# Reading a minibinder interface, swap by swap

The target is a bacterial DUF5615 domain-containing protein.

Target sequence: MKLLLDQNLSYRLIHSLEDLFRDAVHVRDVGLKDADDTAVWEYAKQHGFTIVSKDADFHQRSFLLGHPPKVVWVRLGNCSTSDVERLLRQHEETIKAFCRATEGSFLSLSRGA

Starting minibinder sequence: VDERAVEEFAEEMMYSLREQFRLMIRAGGARGMSTREIAEALMRRLRRVFVLDPEMADFERALFPRLYEKLLPFVARELKRRGLPNQ

Predicted starting complex, target first:
Amino acid sequence: MKLLLDQNLSYRLIHSLEDLFRDAVHVRDVGLKDADDTAVWEYAKQHGFTIVSKDADFHQRSFLLGHPPKVVWVRLGNCSTSDVERLLRQHEETIKAFCRATEGSFLSLSRGA
Amino acid sequence: VDERAVEEFAEEMMYSLREQFRLMIRAGGARGMSTREIAEALMRRLRRVFVLDPEMADFERALFPRLYEKLLPFVARELKRRGLPNQ
């Protein structure tokens, strides 16, 4: 799965999740460190990435414009990188199924019950 | 469920639903549709594009009716303001 992690997620997640998402990159790694959401969106669309972000801004674009790109919204609020890693590991199969599905443009993930 | 979180999320989603409505109008997609039919079409699009973690079913159950309740008066008001035929 080609995940593009937004600036609001730690670049360390790329390494800590390489066993599950080996094709993941961080916006820093593709020259988008200080890019605005429009640039990140267009890059993901052009290169076949699914955007992963803690911010809500991408879901608004996703609803209006549809996919590509698909968007995964990490709804943890103020959280640690370890919290994000656990959430993404917990939902590995959900994320992969979502990325492969024909329908569904925006997936919201939050702490489980 | 956290009703404050549901309300905040609903207001955030309403921004997107209002923009989608405007796109539908510009494309001529609302012709001959009632307020209810338009609102339901917008909600169907949302359900198709928005995937919520299955573990959040209670949140979804609270969210979608809240959105529909907000959406109906918005659509009715906009159709009237634009002079569009509407039942």

Every structure and outcome here reflects a computed prediction of the interface, not a laboratory measurement.

## The first helix and target Phe63 and Leu64

Binder Leu17, in the first helix, rests against target Phe63. Is L17K tolerated without loss of predicted affinity?

No, predicted affinity falls, and the starting design remains the reference, the best design so far. The variant cannot be placed reliably on the target. A charged lysine is probably a poor substitute for leucine against an aromatic ring.

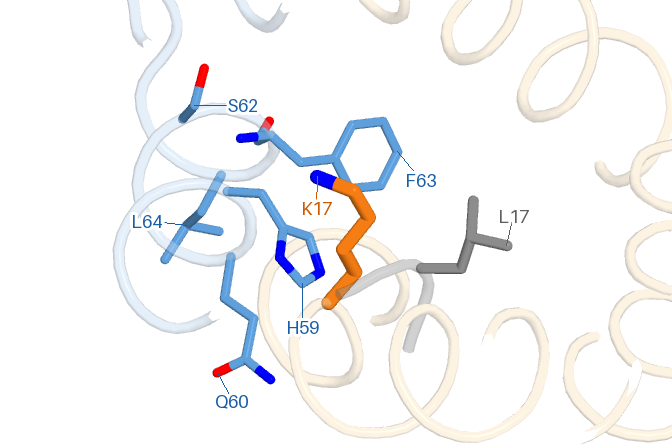
L17K laid onto the earlier design's pose, with the old side chain gray, the new one orange, and target residues including Phe63 blue. Dashes in these pictures mark polar contacts in a single prediction; some don't hold up in repeat predictions, and the text doesn't count them.

Binder Leu23, further along that helix, has no steady target contact. Does L23Y leave predicted binding better or worse?

Better, and this variant becomes the reference. Tyr23 reaches target Leu64, so its longer side chain may cover additional nonpolar surface. Binder Met13 also meets target Phe106, while binder Arg48 loses its backbone hydrogen bond to target Gly104.

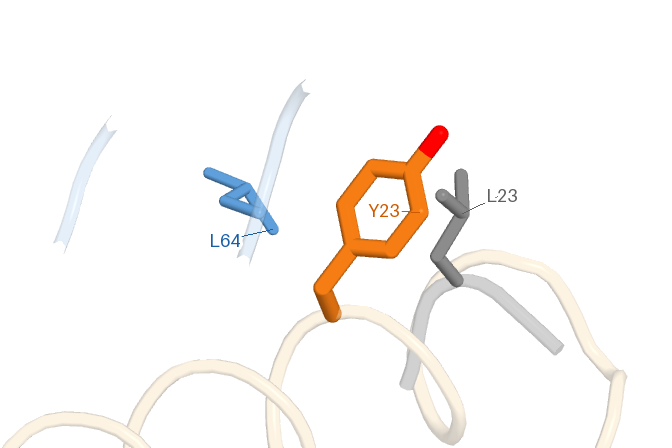
L23Y beside target Leu64.

## The target's strands and their edges

Binder Phe50, in the loop after the second helix, lies against target Phe106 and Ser108. Is modelled binding lower or higher after F50L?

Much higher, and the swap is carried forward. Leu50 keeps only the Phe106 contact, but binder Arg48 regains its backbone bond, and binder Met13 and Asp53 settle against target Trp73 and His91, respectively. Binder Glu12 loses a salt bridge to target Arg75. The smaller leucine may let the surrounding interface seat more closely.

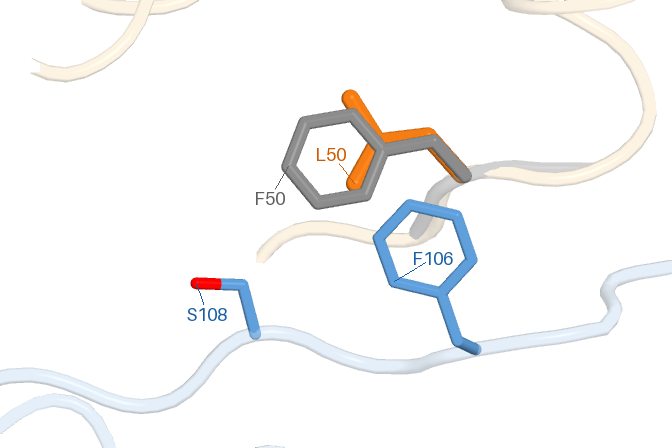
F50L with target Phe106 and Ser108.

In the binder's first helix, Phe9 touches target Trp73, Arg75 and Ser108, and Met13 touches target Trp73 and Phe106. Binder Val49, ending the second helix, contacts target Phe63, Ser105 and Phe106. Are F9L, M13L and V49W tolerated together?

No, predicted affinity drops sharply. Leu9 loses target Ser108 and Leu13 loses target Trp73, while Trp49 spreads onto target Ser62, Leu65 and Gly66. This variant alone cannot apportion the blame.

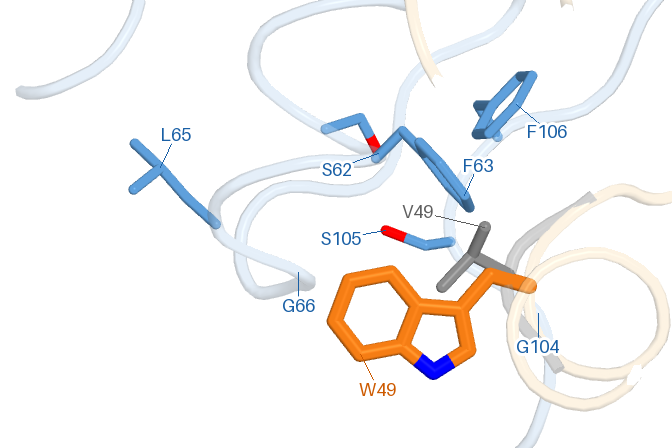
V49W among target Ser62, Phe63, Leu65, Gly66 and Ser105.

Binder Phe9 sits on target Trp73, Arg75 and Ser108, whereas binder loop residue Leu52 only grazes target Leu107 and Ser108. Do F9E and L52Q make expected binding better or worse?

Far worse. Glu9 forms a salt bridge with target Arg75 but gives up the ring's packing, and Gln52 makes no lasting contact. The charge pair probably cannot replace the buried surface, though either swap may contribute.

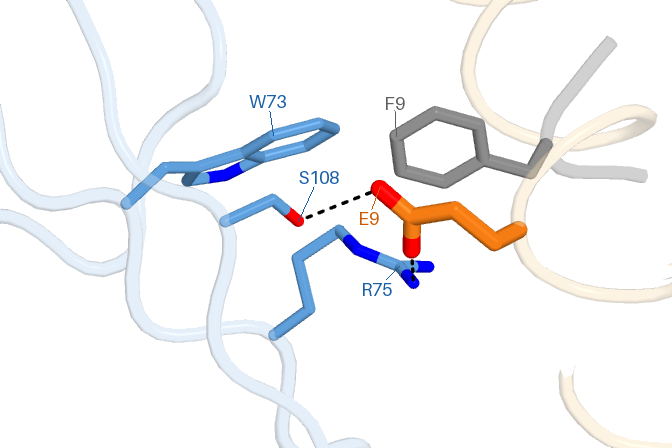
F9E with target Trp73, Arg75 and Ser108.

Besides touching target Phe63, binder Val49 makes backbone hydrogen bonds with target Ser105 and Phe106. Is predicted binding lower or higher after V49W alone?

Much lower. The backbone bonds survive, and Trp49 adds target His67 and Gly104, so the contacts do not explain the loss. Its fused rings may be too bulky to sit comfortably here.

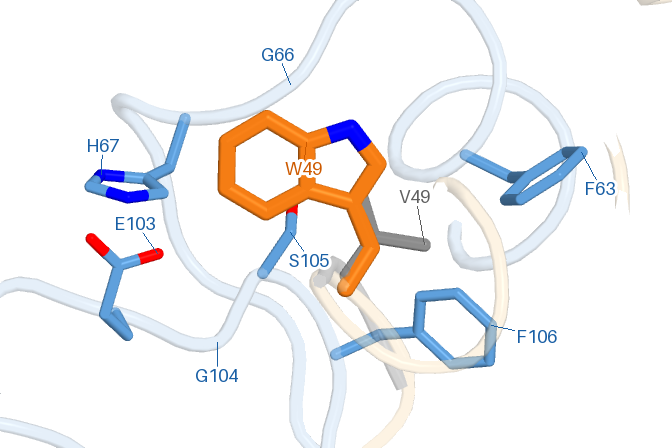
V49W with target Phe63, His67, Gly104, Ser105 and Phe106.

The ring of binder Phe9 spans target Trp73, Arg75 and Ser108. Is F9V tolerated without loss of computed affinity?

No, the computed loss is large. Val9 touches only target Arg75, and binder Arg48 loses its backbone bond to target Gly104. Valine appears too short to reach the target's tryptophan.

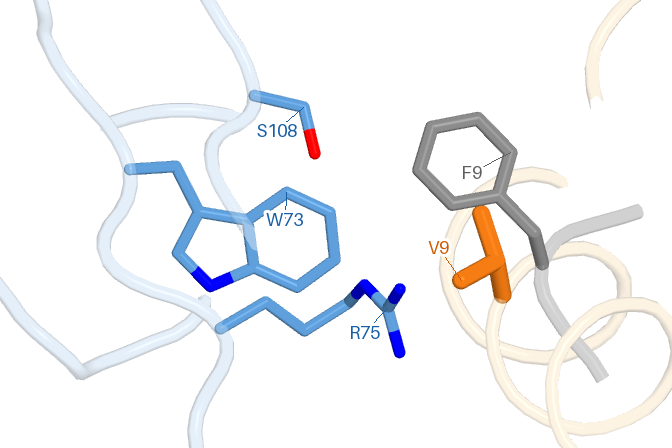
F9V facing target Trp73, Arg75 and Ser108.

Binder Tyr15, in the first helix, leans on target Gln60, and binder Val49 on target Phe63, Ser105 and Phe106. Do Y15Q and V49H leave predicted binding better or worse?

Neither; it looks about equal, and the reference stays. Gln15 scarcely reaches target Gln60, while His49 keeps valine's contacts and adds a hydrogen bond to target Ser105. Both swaps may be neutral, or their effects may cancel.

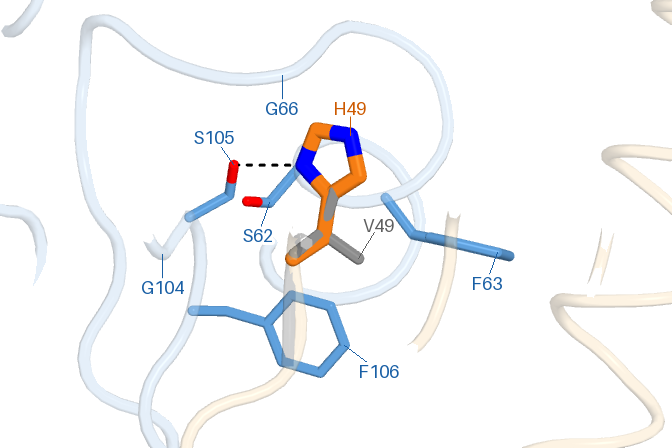
V49H near target Phe63, Ser105 and Phe106.

Binder Phe9 still covers target Trp73, Arg75 and Ser108 in the reference. Is modelled binding lower or higher after F9I?

Much lower, with no dependable bound arrangement to inspect. Taken with the valine result, this suggests that hydrophobicity is insufficient without the reach and flat face of a ring.

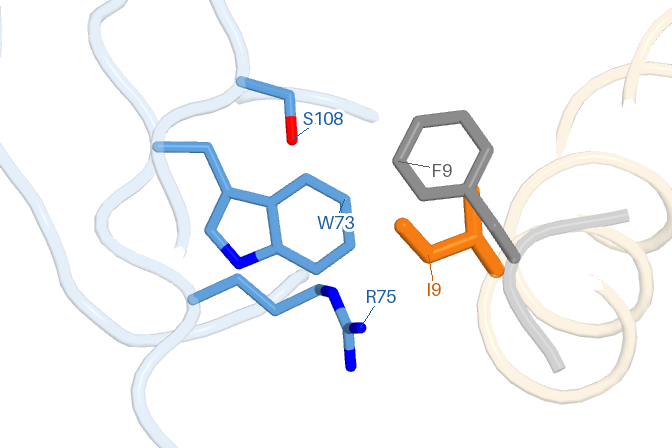
F9I with target Trp73, Arg75 and Ser108.

## Target Phe63 and the binder loop

Binder Leu17 meets target Phe63, and binder Leu52 brushes target Leu107 and Ser108. Can the design take L17F and L52K without losing predicted affinity?

No, it falls steeply, and the binder's placement becomes uncertain. Crowding at position 17 or the new charge at 52 could be responsible.

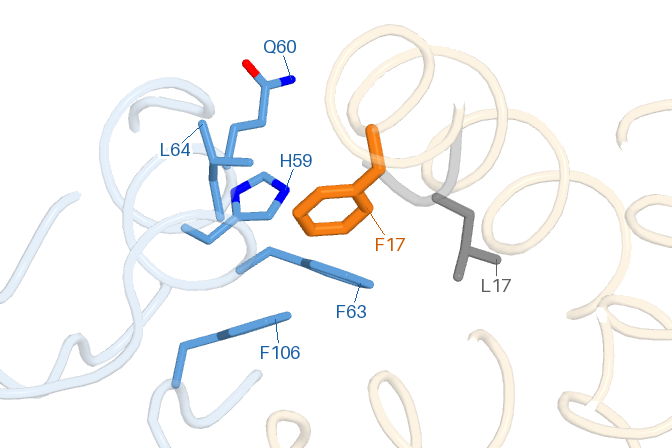
L17F laid onto the earlier design's pose, near target His59, Gln60 and Phe63.

Binder Val49 lies against target Phe63, Ser105 and Phe106, while binder loop residue Asp53 hydrogen-bonds to target His91 and Thr94. Do V49Y and D53T leave expected binding better or worse?

Better, and both enter the reference. Tyr49 keeps the backbone bonds and adds target Gly66, while Thr53 touches target His91 without aspartate's hydrogen bonds. Binder Glu12 regains its salt bridge to target Arg75, and binder Ser16 hydrogen-bonds to target His59. A single ring may fit where tryptophan's two fit poorly, but neither swap can be credited alone.

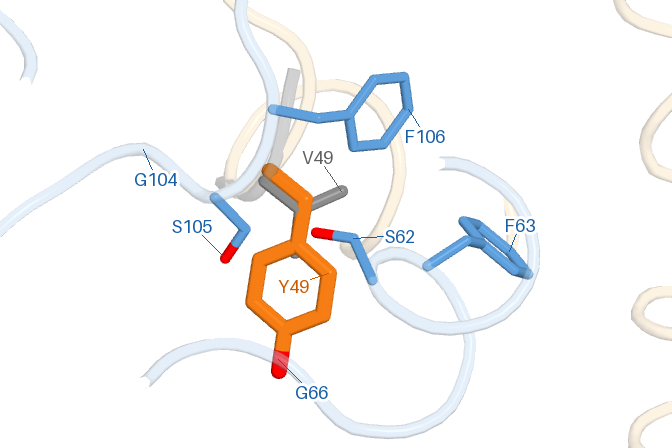
V49Y with target Phe63, Gly66, Ser105 and Phe106.

Binder Leu17 now touches target His59, Gln60 and Phe63. In the binder loop, Leu50 meets target Phe106 and Pro54 meets target Thr94. Is computed binding lower or higher after L17V, L50V and P54Y?

Far lower, and no trustworthy pose emerges. The shorter valines might leave gaps, and removing proline might loosen the loop, but these effects cannot be separated.

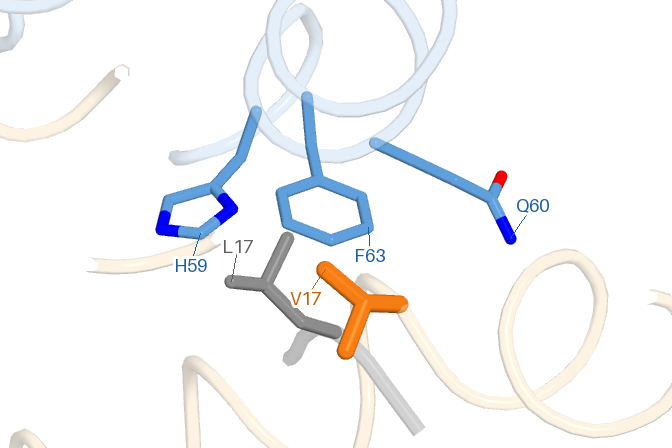
L17V beside target His59, Gln60 and Phe63.

Binder Tyr49 contacts target Phe63, Gly66, Ser105 and Phe106. Is Y49H tolerated?

Yes, with predicted affinity essentially unchanged, so the reference keeps tyrosine. His49 retains the backbone bonds and trades the target Gly66 contact for a hydrogen bond to target Ser105. Either single ring seems to suit this site.

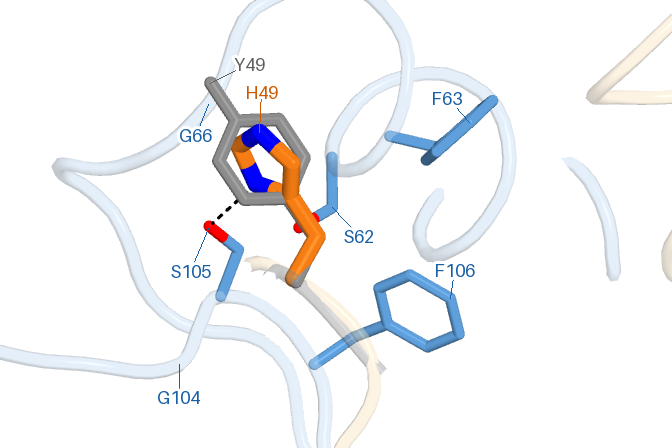
Y49H near target Phe63, Gly66, Ser105 and Phe106.

Binder Leu50 rests on target Phe106, and binder Thr53 on target His91. Do L50V and T53L leave modelled binding better or worse?

Much worse, with a pose too uncertain to supply an explanation. Both variants containing L50V fare badly, which casts suspicion on the short, branched valine, although neither isolates it.

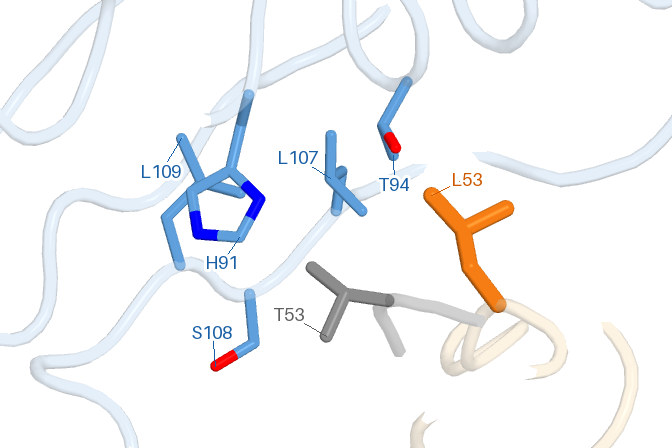
T53L laid onto the earlier design's pose, near target His91, Thr94 and Leu109.

## The first helix and the wider contact surface

With Tyr49 and Thr53 in the binder, its Phe9 still touches target Trp73, Arg75 and Ser108. Is predicted binding lower or higher after F9I in this setting?

Again much lower. Ile9 holds only target Arg75, and binder Glu12 and Met13 also lose contact with target Trp73. The phenylalanine probably helps seat this whole stretch of helix.

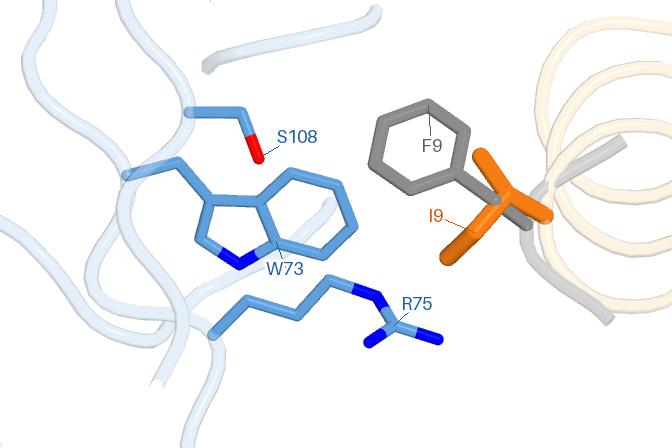
F9I opposite target Trp73, Arg75 and Ser108.

Binder Met13 touches target Trp73 and Phe106, binder Phe21 in the same helix touches target Phe63, and binder Thr53 touches target His91. Are M13L, F21Y and T53P tolerated together?

Yes, and predicted affinity even improves, so all three are kept. Leu13 retains target Trp73, Tyr21 stays on target Phe63, and Pro53 contacts target Leu109 as well as His91. Proline may steady the loop while adding nonpolar contact, though its share of the gain is unknown.

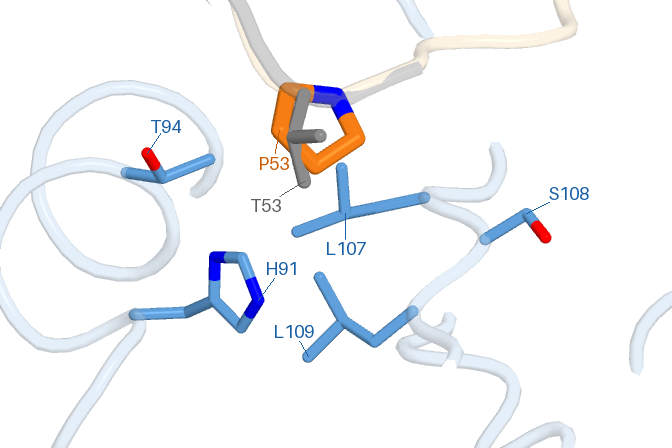
T53P with target His91, Thr94 and Leu109.

Binder Glu12 touches target Trp73 and pairs with target Arg75, and binder Leu17 contacts target His59, Gln60 and Phe63. From the second helix, binder Arg45 hydrogen-bonds to the backbone of target Phe63 and Leu64. Do E12D, L17F and R45E leave expected binding better or worse?

Far worse. Asp12 keeps the salt bridge but loses target Trp73, Phe17 adds target Phe106, and Glu45 touches target Phe63 without the hydrogen bonds. Glutamate cannot donate to backbone carbonyls as arginine does, a plausible cause, though the other swaps may also cost something.

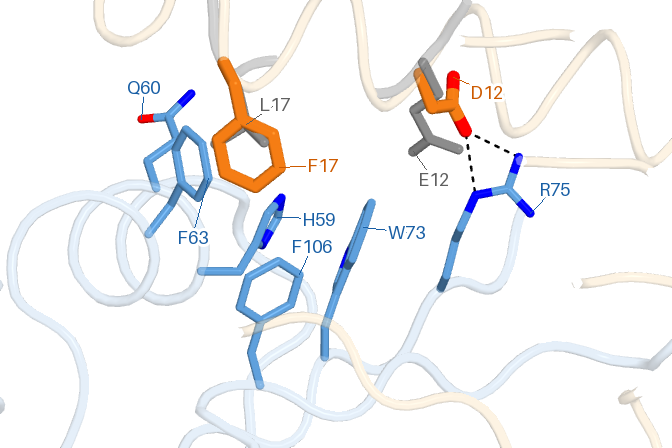
L17F and E12D with target His59, Gln60, Phe63, Trp73, Arg75 and Phe106.

## The whole interface

The best design carries M13L, F21Y, L23Y, V49Y, F50L and, by way of threonine, D53P. It is predicted to bind far better than the start.

Its sequence: VDERAVEEFAEELMYSLREQYRYMIRAGGARGMSTREIAEALMRRLRRYLVLPPEMADFERALFPRLYEKLLPFVARELKRRGLPNQ

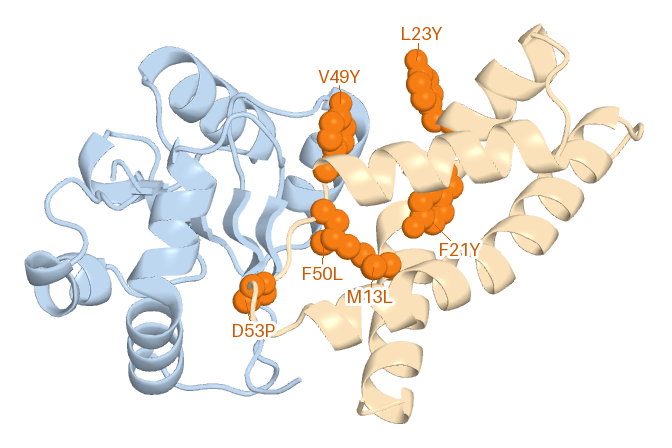
The final complex, with the target pale blue, the binder pale orange, and side chains that differ from the start as orange spheres.

The predictions favor a binder that covers the target's aromatic residues with closely fitted side chains. Against target Trp73 and Arg75, they favor binder Phe9, supported by Glu12 and Leu13. Around target Phe63, they favor binder Leu17, an aromatic residue at 21, and Arg45 bonding to the target backbone. Binder Tyr23 helps when introduced, although its contact with target Leu64 does not persist in the final model.

Along the target's strand, binder positions 49 and 51 supply backbone hydrogen bonds. The favored side chains are tyrosine or histidine at 49 and leucine at 50, against target Phe106, with proline at 53 fitting beside target His91 and Leu109.

The predictions argue against smaller aliphatic residues at binder position 9, lysine at 17, tryptophan at 49 and phenylalanine at 50. Glutamate at 9 or 45, valine or phenylalanine at 17, and valine at 50 also look unfavorable, though that evidence comes only from combined swaps.